# Swapping nanobody side chains against a Rossmann-fold protein

The surface this nanobody covered was made of strand and loop residues flanked by helices, with exposed hydrophobic side chains lying near basic ones. It belonged to an NAD(P)-binding Rossmann-fold superfamily protein from asterids.

Target sequence: MNSKEQDPLSSSPSSRWWSKNTVAIVTGANKGIGFSLVRRFAELGLTVILTARDSARGLKAVDALMAQGLHVHFFRLDVSDPSSIQSFVSWFKERFGALDILVSSSTHEK

Starting nanobody: EVQLVESGGGLVQAGGSLRLSCVASGITLSKYLAAWYRQPPGNERDWVATIVDGDTIYADSVKGRFTVSRDNAKNTLYLQMNSLEPEDTATYYCWDDDYLIWGQGTLVTVSS

A model of the two together, with the target as the first chain:
């Protein structure tokens, strides 16, 4: 139905456009497709922000990546909660200059 | 210039207590998320405790015995460790989510 921007940032035929300064935010990223994307972005050297609605589950996902030598930022984000979004935006603006990639990962209900 | 420095480790008898400190310099310790990890001798690094957005979360193996806290005025993260057991022997590391950096670690040895 929808082609997500979740495709791997694979090497292009002639060049790549991403670097360590490329910032990716992945929502719902503690499991499933979102987690796999975070792992791949981190393997490619991007700056990645793993977000999840539940801090405990999100931190377990971060720990699993850290065990693989991959370091990502974590911030709790519930996209249905305006105050959660505001906290995230405030933190993001203070720490990062621009967003390059945003991936919204939905619940795996089917 | 940016670094986290852990201290307070040492040799302690089983059942004893220690308080670890992690002082951030060159930066303000993340007001959102900071954590303690540990690496037992010859093993992989394990998560211990996290302070996140004012809440605290603990690994099952330390829950009820360890308490993480933060003093923003001193730019310091603490880990209070009570009822220490030999299995708690490890190098303890501080982690800052804003800068994705580790400290150099402080060794805790718990003897029986």
């Amino acid at each position: 139905m929808n082609s997500k921007e979740q495709d791997p940032l694979s090497s292009s035929p002639s060049s790549r456009w991403w670097s360590k300064n490329t910032v990716a935010i992945v929502t719902g990223a503690n499991k499933g497709i979102g987690f796999s994307l975070v792992r791949r972005f981190a393997e490619l050297g991007l700056t990645v922000i793993l977000t999840a609605r539940d801090s405990a589950r999100g931190l377990k996902a971060v720990d699993a990546l850290m065990a693989q030598g991959l370091h990502v930022h974590f911030f709790r984000l519930d996209v249905s909660d305006p105050s959660s979004i505001q906290s995230f935006v405030s933190w993001f603006k203070e720490r990062f200059g621009a967003l390059d990639i945003l991936v919204s990962s939905s619940t795996h209900e089917k | 210039e940016v670094q986290l420095v852990e201290s307070g480790g040492g040799l302690v008898q089983a059942g004893g207590s220690l308080r670890l400190s992690c002082v951030a310099s060159g930066i303000t310790l993340s007001k959102y998320l900071a954590a303690w990890y540990r690496q037992p001798p010859g093993n992989e690094r394990d998560w211990v405790a996290t302070i996140v957005d004012g809440d605290t979360i603990y690994a099952d193996s330390v829950k009820g015995r360890f308490t993480v806290s933060r003093d923003n005025a001193k730019n310091t993260l603490y880990l209070q460790m009570n009822s220490l057991e030999p299995e708690d022997t490890a190098t303890y590391y501080c982690w800052d989510d804003d800068y994705l950096i580790w400290g150099q670690g402080t060794l805790v040895t718990v003897s029986s």

Residues are numbered sequentially along each chain, without an antibody numbering scheme. All structures and binding effects were computed by a model, and none was measured. Each mutant was made from the running best, initially the starting nanobody, and compared with it. Swaps always refer to the binder.

## Y32E and I57T

In CDR1, Y32 rested against the target's F75 and hydrogen-bonded to the backbone of its R76. In CDR2, I57 touched the target's helical residues S55 and A56. Replacing them with glutamate and threonine brought a large predicted loss, and the model could not place the mutant reliably. Both swaps removed nonpolar surface, but their effects could not be separated.

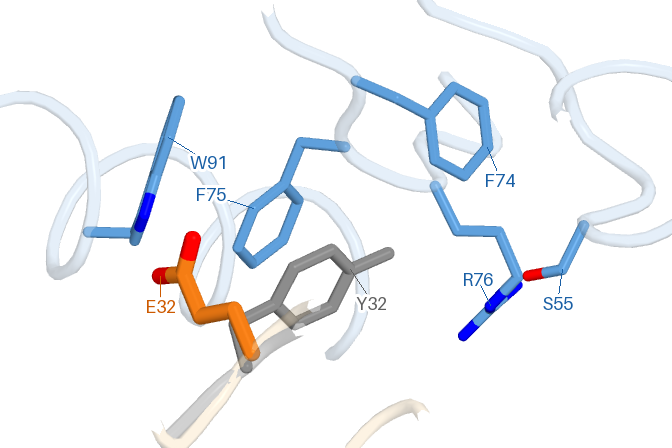
Y32E near target F74, F75 and R76, with the mutant laid onto the earlier pose (old side chain gray, new one orange, target residues blue). Dashes in these pictures mark polar contacts in a single prediction; a bond that most other predictions lack is treated as absent in the text.

## Y32F and D97R

This mutant removed the hydroxyl that let Y32 bond to the target's R76. It also put arginine in place of CDR3's D97, which lay against target H73, bonded to it through the binder's main chain, and hydrogen-bonded to the backbone of target F74.

It was predicted to bind far worse, with no dependable binding geometry. Either swap could have disrupted a bond to the target's backbone.

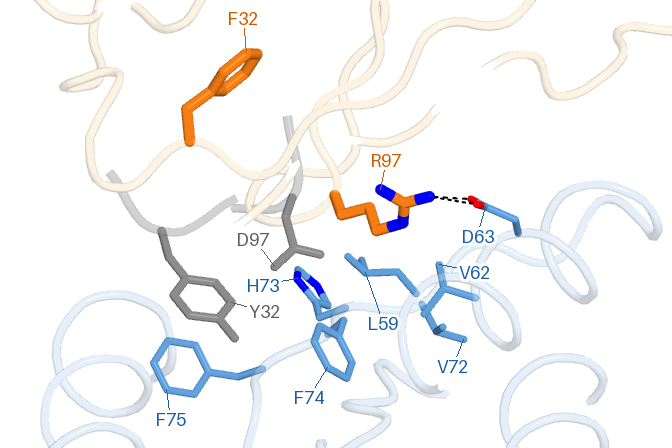
D97R and Y32F, shown with target V72, H73, F74 and F75.

## D97I

Here D97, the partner of target H73 and F74, alone became isoleucine. The predicted effect was strongly negative, and the arrangement of the complex was uncertain. A hydrocarbon side chain cannot hydrogen-bond to the target's backbone, which may explain the result.

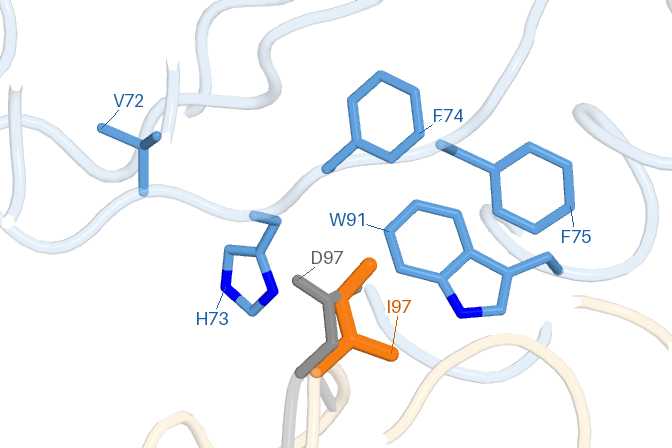
D97I laid onto the earlier pose, near target H73, F74 and F75.

## D97L

Leucine, which branches at the same carbon as aspartate, was next to take D97's place beside target H73 and F74. This swap was predicted to diminish binding sharply and yielded no trustworthy pose. A similar shape apparently could not substitute for a polar tip.

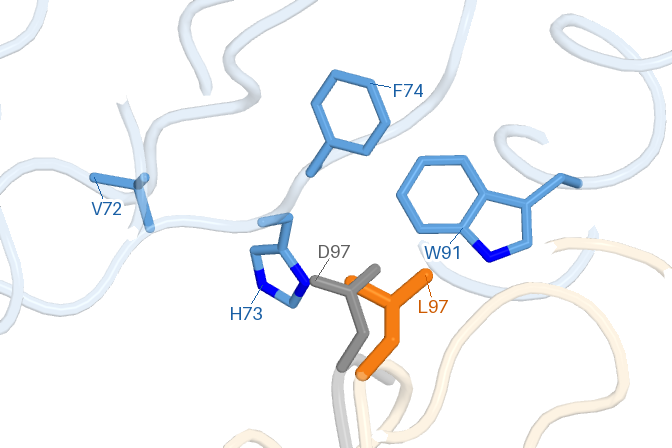
D97L laid onto the earlier pose, beside target V72, H73 and F74.

## Y32L

Leucine replaced the Y32 ring that met target F75 and R76. A large predicted loss followed, with the binder's placement unresolved. Leucine is hydrophobic but has neither tyrosine's flat face nor its hydroxyl, and either might have mattered.

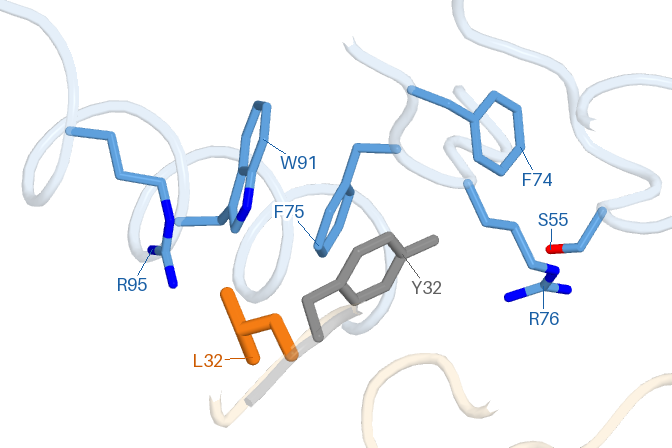
Y32L with target F75, R76 and W91.

## D98F

D98 in CDR3 leaned on the target's R95 and hydrogen-bonded to it through the binder's backbone. The phenylalanine mutant was predicted to bind worse, and its pose was unreliable. Aromatic rings can stack on arginine, but a negative charge seemed to suit this neighbor better.

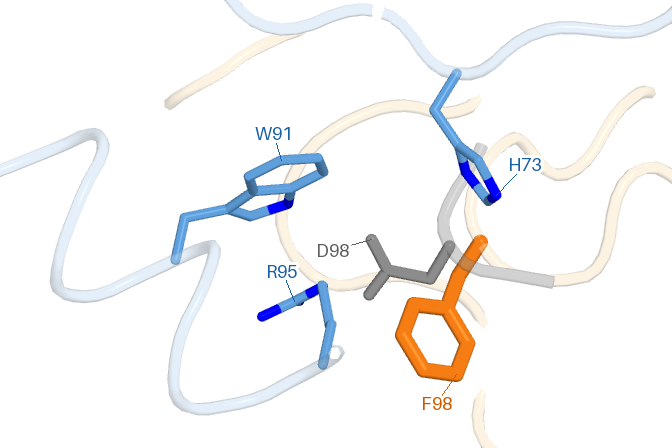
D98F near target H73, W91 and R95.

## I57R

Arginine was substituted for I57, which touched target S55 and A56. The predicted effect was heavily negative, and no convincing complex emerged. A long, positive side chain may have been unwelcome near the target's own R76.

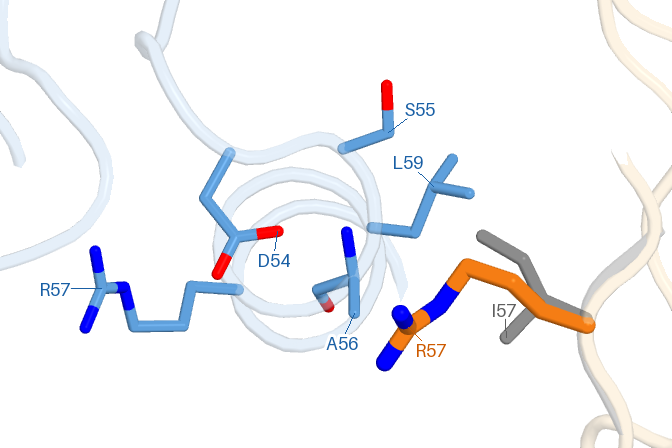
I57R laid onto the earlier pose, beside target S55, A56 and L59.

## L33I

L33 in CDR1 nestled against the target's F74. Changing it to its isomer, isoleucine, was predicted to diminish binding greatly, leaving the model unsure where the binder sat. Isoleucine branches closer to the backbone, so shape probably mattered here as well as hydrophobicity.

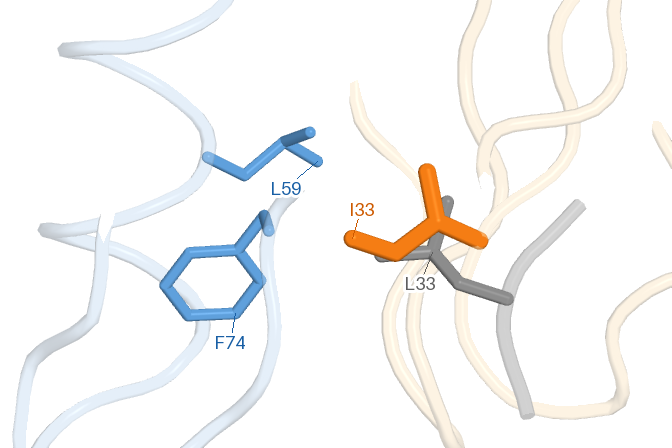
L33I next to target L59 and F74.

## D97Y and L100I

Tyrosine replaced D97 at target H73 and F74, while isoleucine replaced CDR3's L100, which lay along target H71, V72 and H73. The pair gave a large predicted loss and no reliable pose. The other swaps at 97 made the bulky tyrosine a suspect, although L100I was never tested alone.

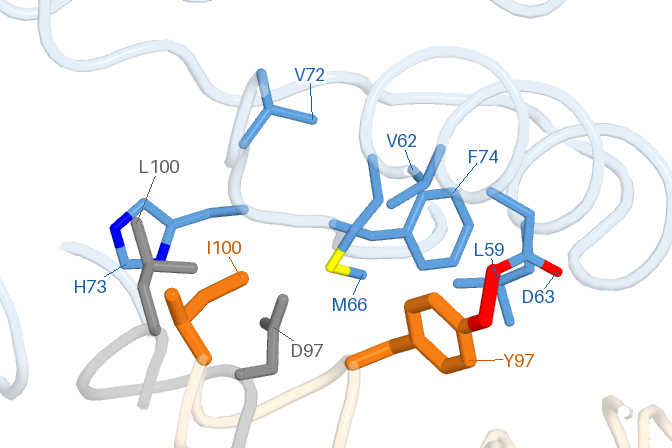
D97Y and L100I, shown with target M66, V72, H73 and F74.

## L33I and W95Y

The swap of L33, which touched target F74, was combined with tyrosine at CDR3's W95, whose ring covered target M66 and H71. This mutant was predicted to bind much worse and could not be positioned with confidence. Because L33I alone had done the same, the result said little about W95Y.

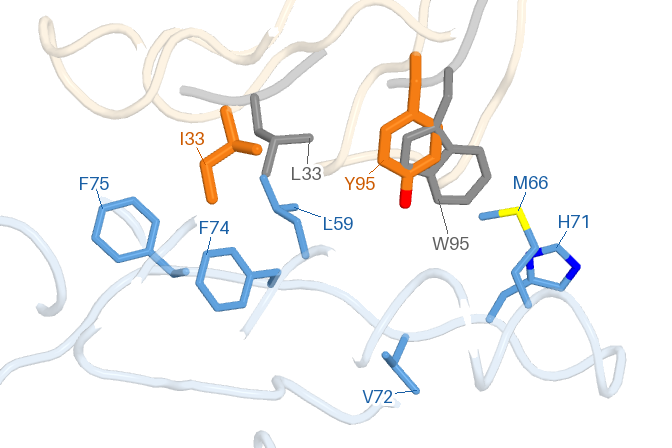
L33I and W95Y among target L59, M66, H71 and F74.

## A34V

A34 in CDR1 had no consistent contact with the target. Enlarging it to valine produced a predicted gain, and the mutant became the running best.

V34 made no consistent contact either, and the binder's I57 drew away from target S55 and A56. The contacts did not explain the gain, though valine may have improved packing within the nanobody.

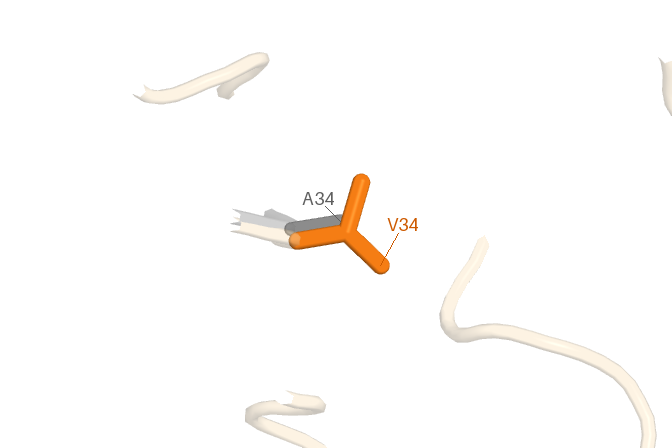
A34V, with no target residue close enough to be drawn.

## D97N

On the A34V background, D97 still bonded to target H73 and the F74 backbone. Converting it to asparagine was predicted to boost binding, so this swap was carried forward too.

N97 kept those hydrogen bonds and also pressed against F74, while the binder's Y99 reached target R95. Asparagine is about the size of aspartate but is neutral and can donate as well as accept hydrogen bonds. That likely suited a close approach to the target's backbone, where a charge would be costly to bury.

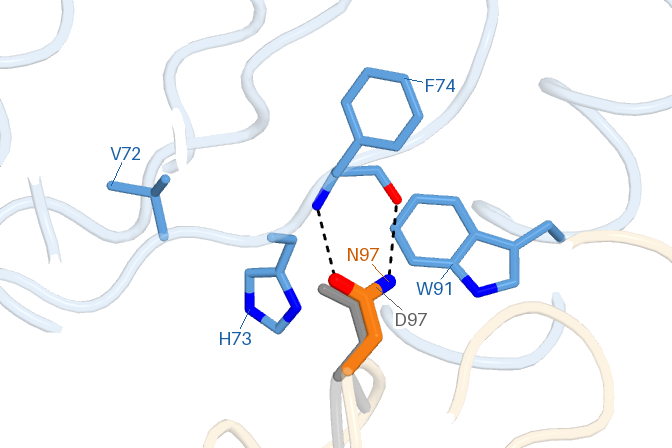
D97N beside target V72, H73 and F74.

## I57E and D98E

By now I57 only grazed target L59, while D98 hydrogen-bonded to target W91 and met R95 through side-chain contact and a main-chain bond. Both became glutamate. The predicted effect was positive, and this mutant took over as the running best.

E57 hydrogen-bonded to target S55 and formed a salt bridge with R76. E98 gave up the earlier hydrogen bonds but formed a salt bridge with R95. Elsewhere, the binder's Y32 moved from target F74 to W91, and its Y37 engaged target L59. The binder's W95 left target H71, and its Y99 left R95. Pairing acids with the target's arginines plausibly drove the gain, but neither swap could be credited alone.

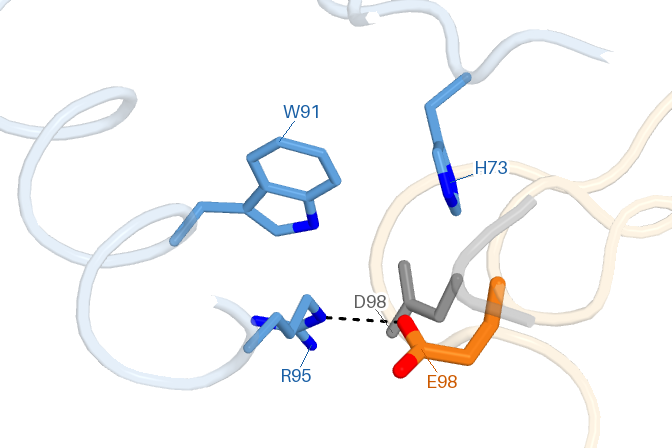
D98E with target H73, W91 and R95.

## Y32F

In the running best, Y32 lay against target F75 and W91 and still bonded to the R76 backbone. Removing just its hydroxyl caused a large predicted loss.

F32 retained only the W91 contact, and the binder's V52 and D55 both lost hold of target R76. The hydroxyl may have helped to position the ring and the neighboring CDR2.

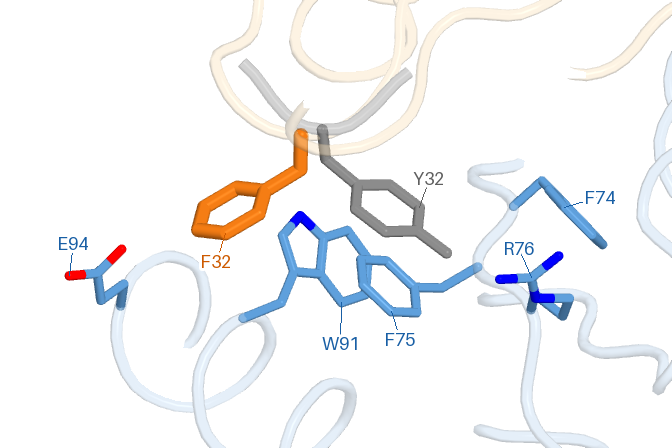
Y32F near target F75, R76 and W91.

## N97Q

N97, which bonded to target H73 and F74 and touched the latter, was lengthened to glutamine. The mutant was predicted to bind far worse, and its pose was in doubt. The amide was retained, so the extra carbon probably pushed it out of bonding position. Only the short, polar aspartate and asparagine had been accommodated here.

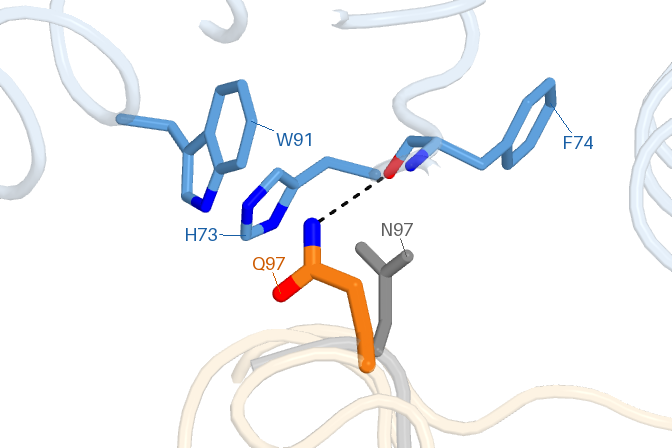
N97Q with target H73, F74 and W91.

## V52A and E57I

Alanine replaced V52 of CDR2, which touched target R76, and isoleucine returned in place of E57, the partner of target S55 and R76. Together they were predicted to diminish binding severely.

A52 made no lasting contact, I57 merely brushed target S55 and A56, and the binder's D55 lost its salt bridge to R76. CDR2's release of that arginine was the likely cause, with each swap's share unknown.

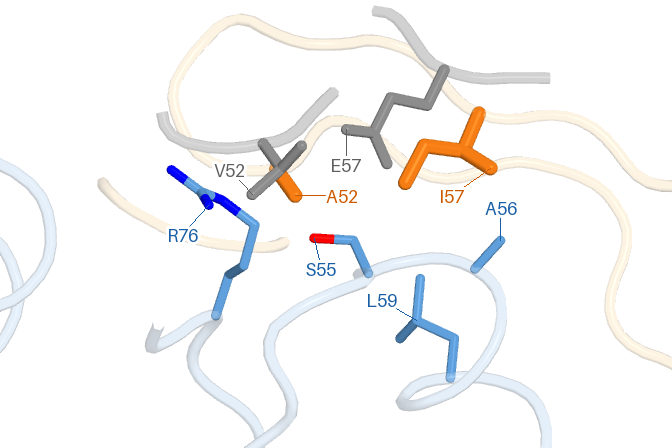
E57I and V52A near target S55, A56, L59 and R76.

## Y32V

Valine took the place of Y32, which contacted target F75, W91 and the R76 backbone. The result was a predicted loss.

V32 just skimmed target R95, and the binder's V52 left R76. Meanwhile, the binder's K31 gained a main-chain bond to target R95, and its N97 touched H73. Losing tyrosine's contacts probably accounted for the decline. The new contacts may have softened it, but why valine cost less than phenylalanine remained unclear.

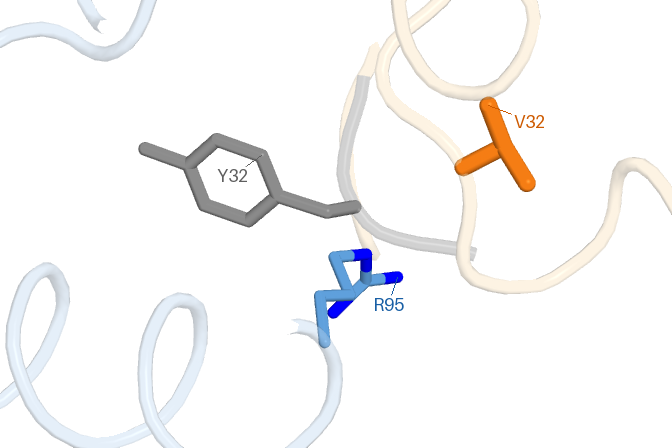
Y32V near target R95, with the old binder laid onto the new pose.

## V52I and E98D

V52, against target R76, grew to isoleucine, and E98, salt-bridged to target R95, shortened to aspartate. Predicted binding was essentially unchanged, and the running best was retained.

I52 touched target F74 as well as R76, and D98 preserved the salt bridge. The binder's W47 gained contact with target K60, while its Y37 no longer lay against L59. Either acid seemed able to serve R95, although the paired swaps could have offset each other.

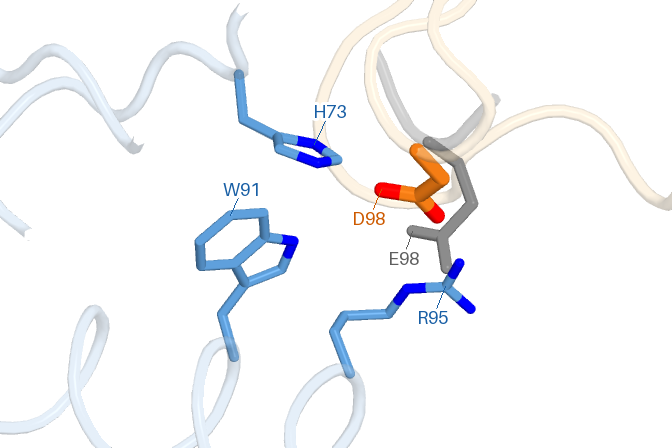
E98D beside target H73, W91 and R95.

## The final design and the target's preferences

The best design overall carried A34V, I57E, D97N and D98E. It was predicted to bind far better than the starting nanobody, with a confidently modelled interface.

Final nanobody: EVQLVESGGGLVQAGGSLRLSCVASGITLSKYLVAWYRQPPGNERDWVATIVDGDTEYADSVKGRFTVSRDNAKNTLYLQMNSLEPEDTATYYCWDNEYLIWGQGTLVTVSS

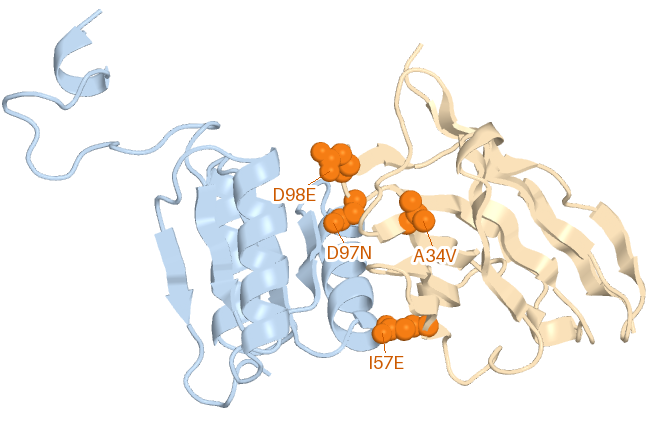
The whole final complex, with the target pale blue, the binder pale orange and side chains that differ from the start as orange spheres.

Along the target's strand, the predictions favored a precise fit. They called for tyrosine at binder position 32, touching target F75 and W91 and bonding to the R76 backbone, and leucine at 33 against target L59 and F74. Position 97 needed a short polar side chain to bond to the target's F74 backbone, preferably asparagine.

Around the target's arginines, they favored acids: glutamate at binder position 57, joined by D55 and a nonpolar residue at 52, for R76, and glutamate or perhaps aspartate at 98 for R95. Valine was preferred to alanine at 34, despite having no steady target contact.

The binder's Y37, W47, T50, W95 and W102 covered the target's helix around L59 and M66, its R45 paired with target D63, and its L100 lay along target H71 to H73. These positions contributed to the modelled interface but were never varied alone.

The predictions argued against replacing the binder's Y32, putting isoleucine at 33, arginine at 57 or phenylalanine at 98, and using anything longer or nonpolar at 97.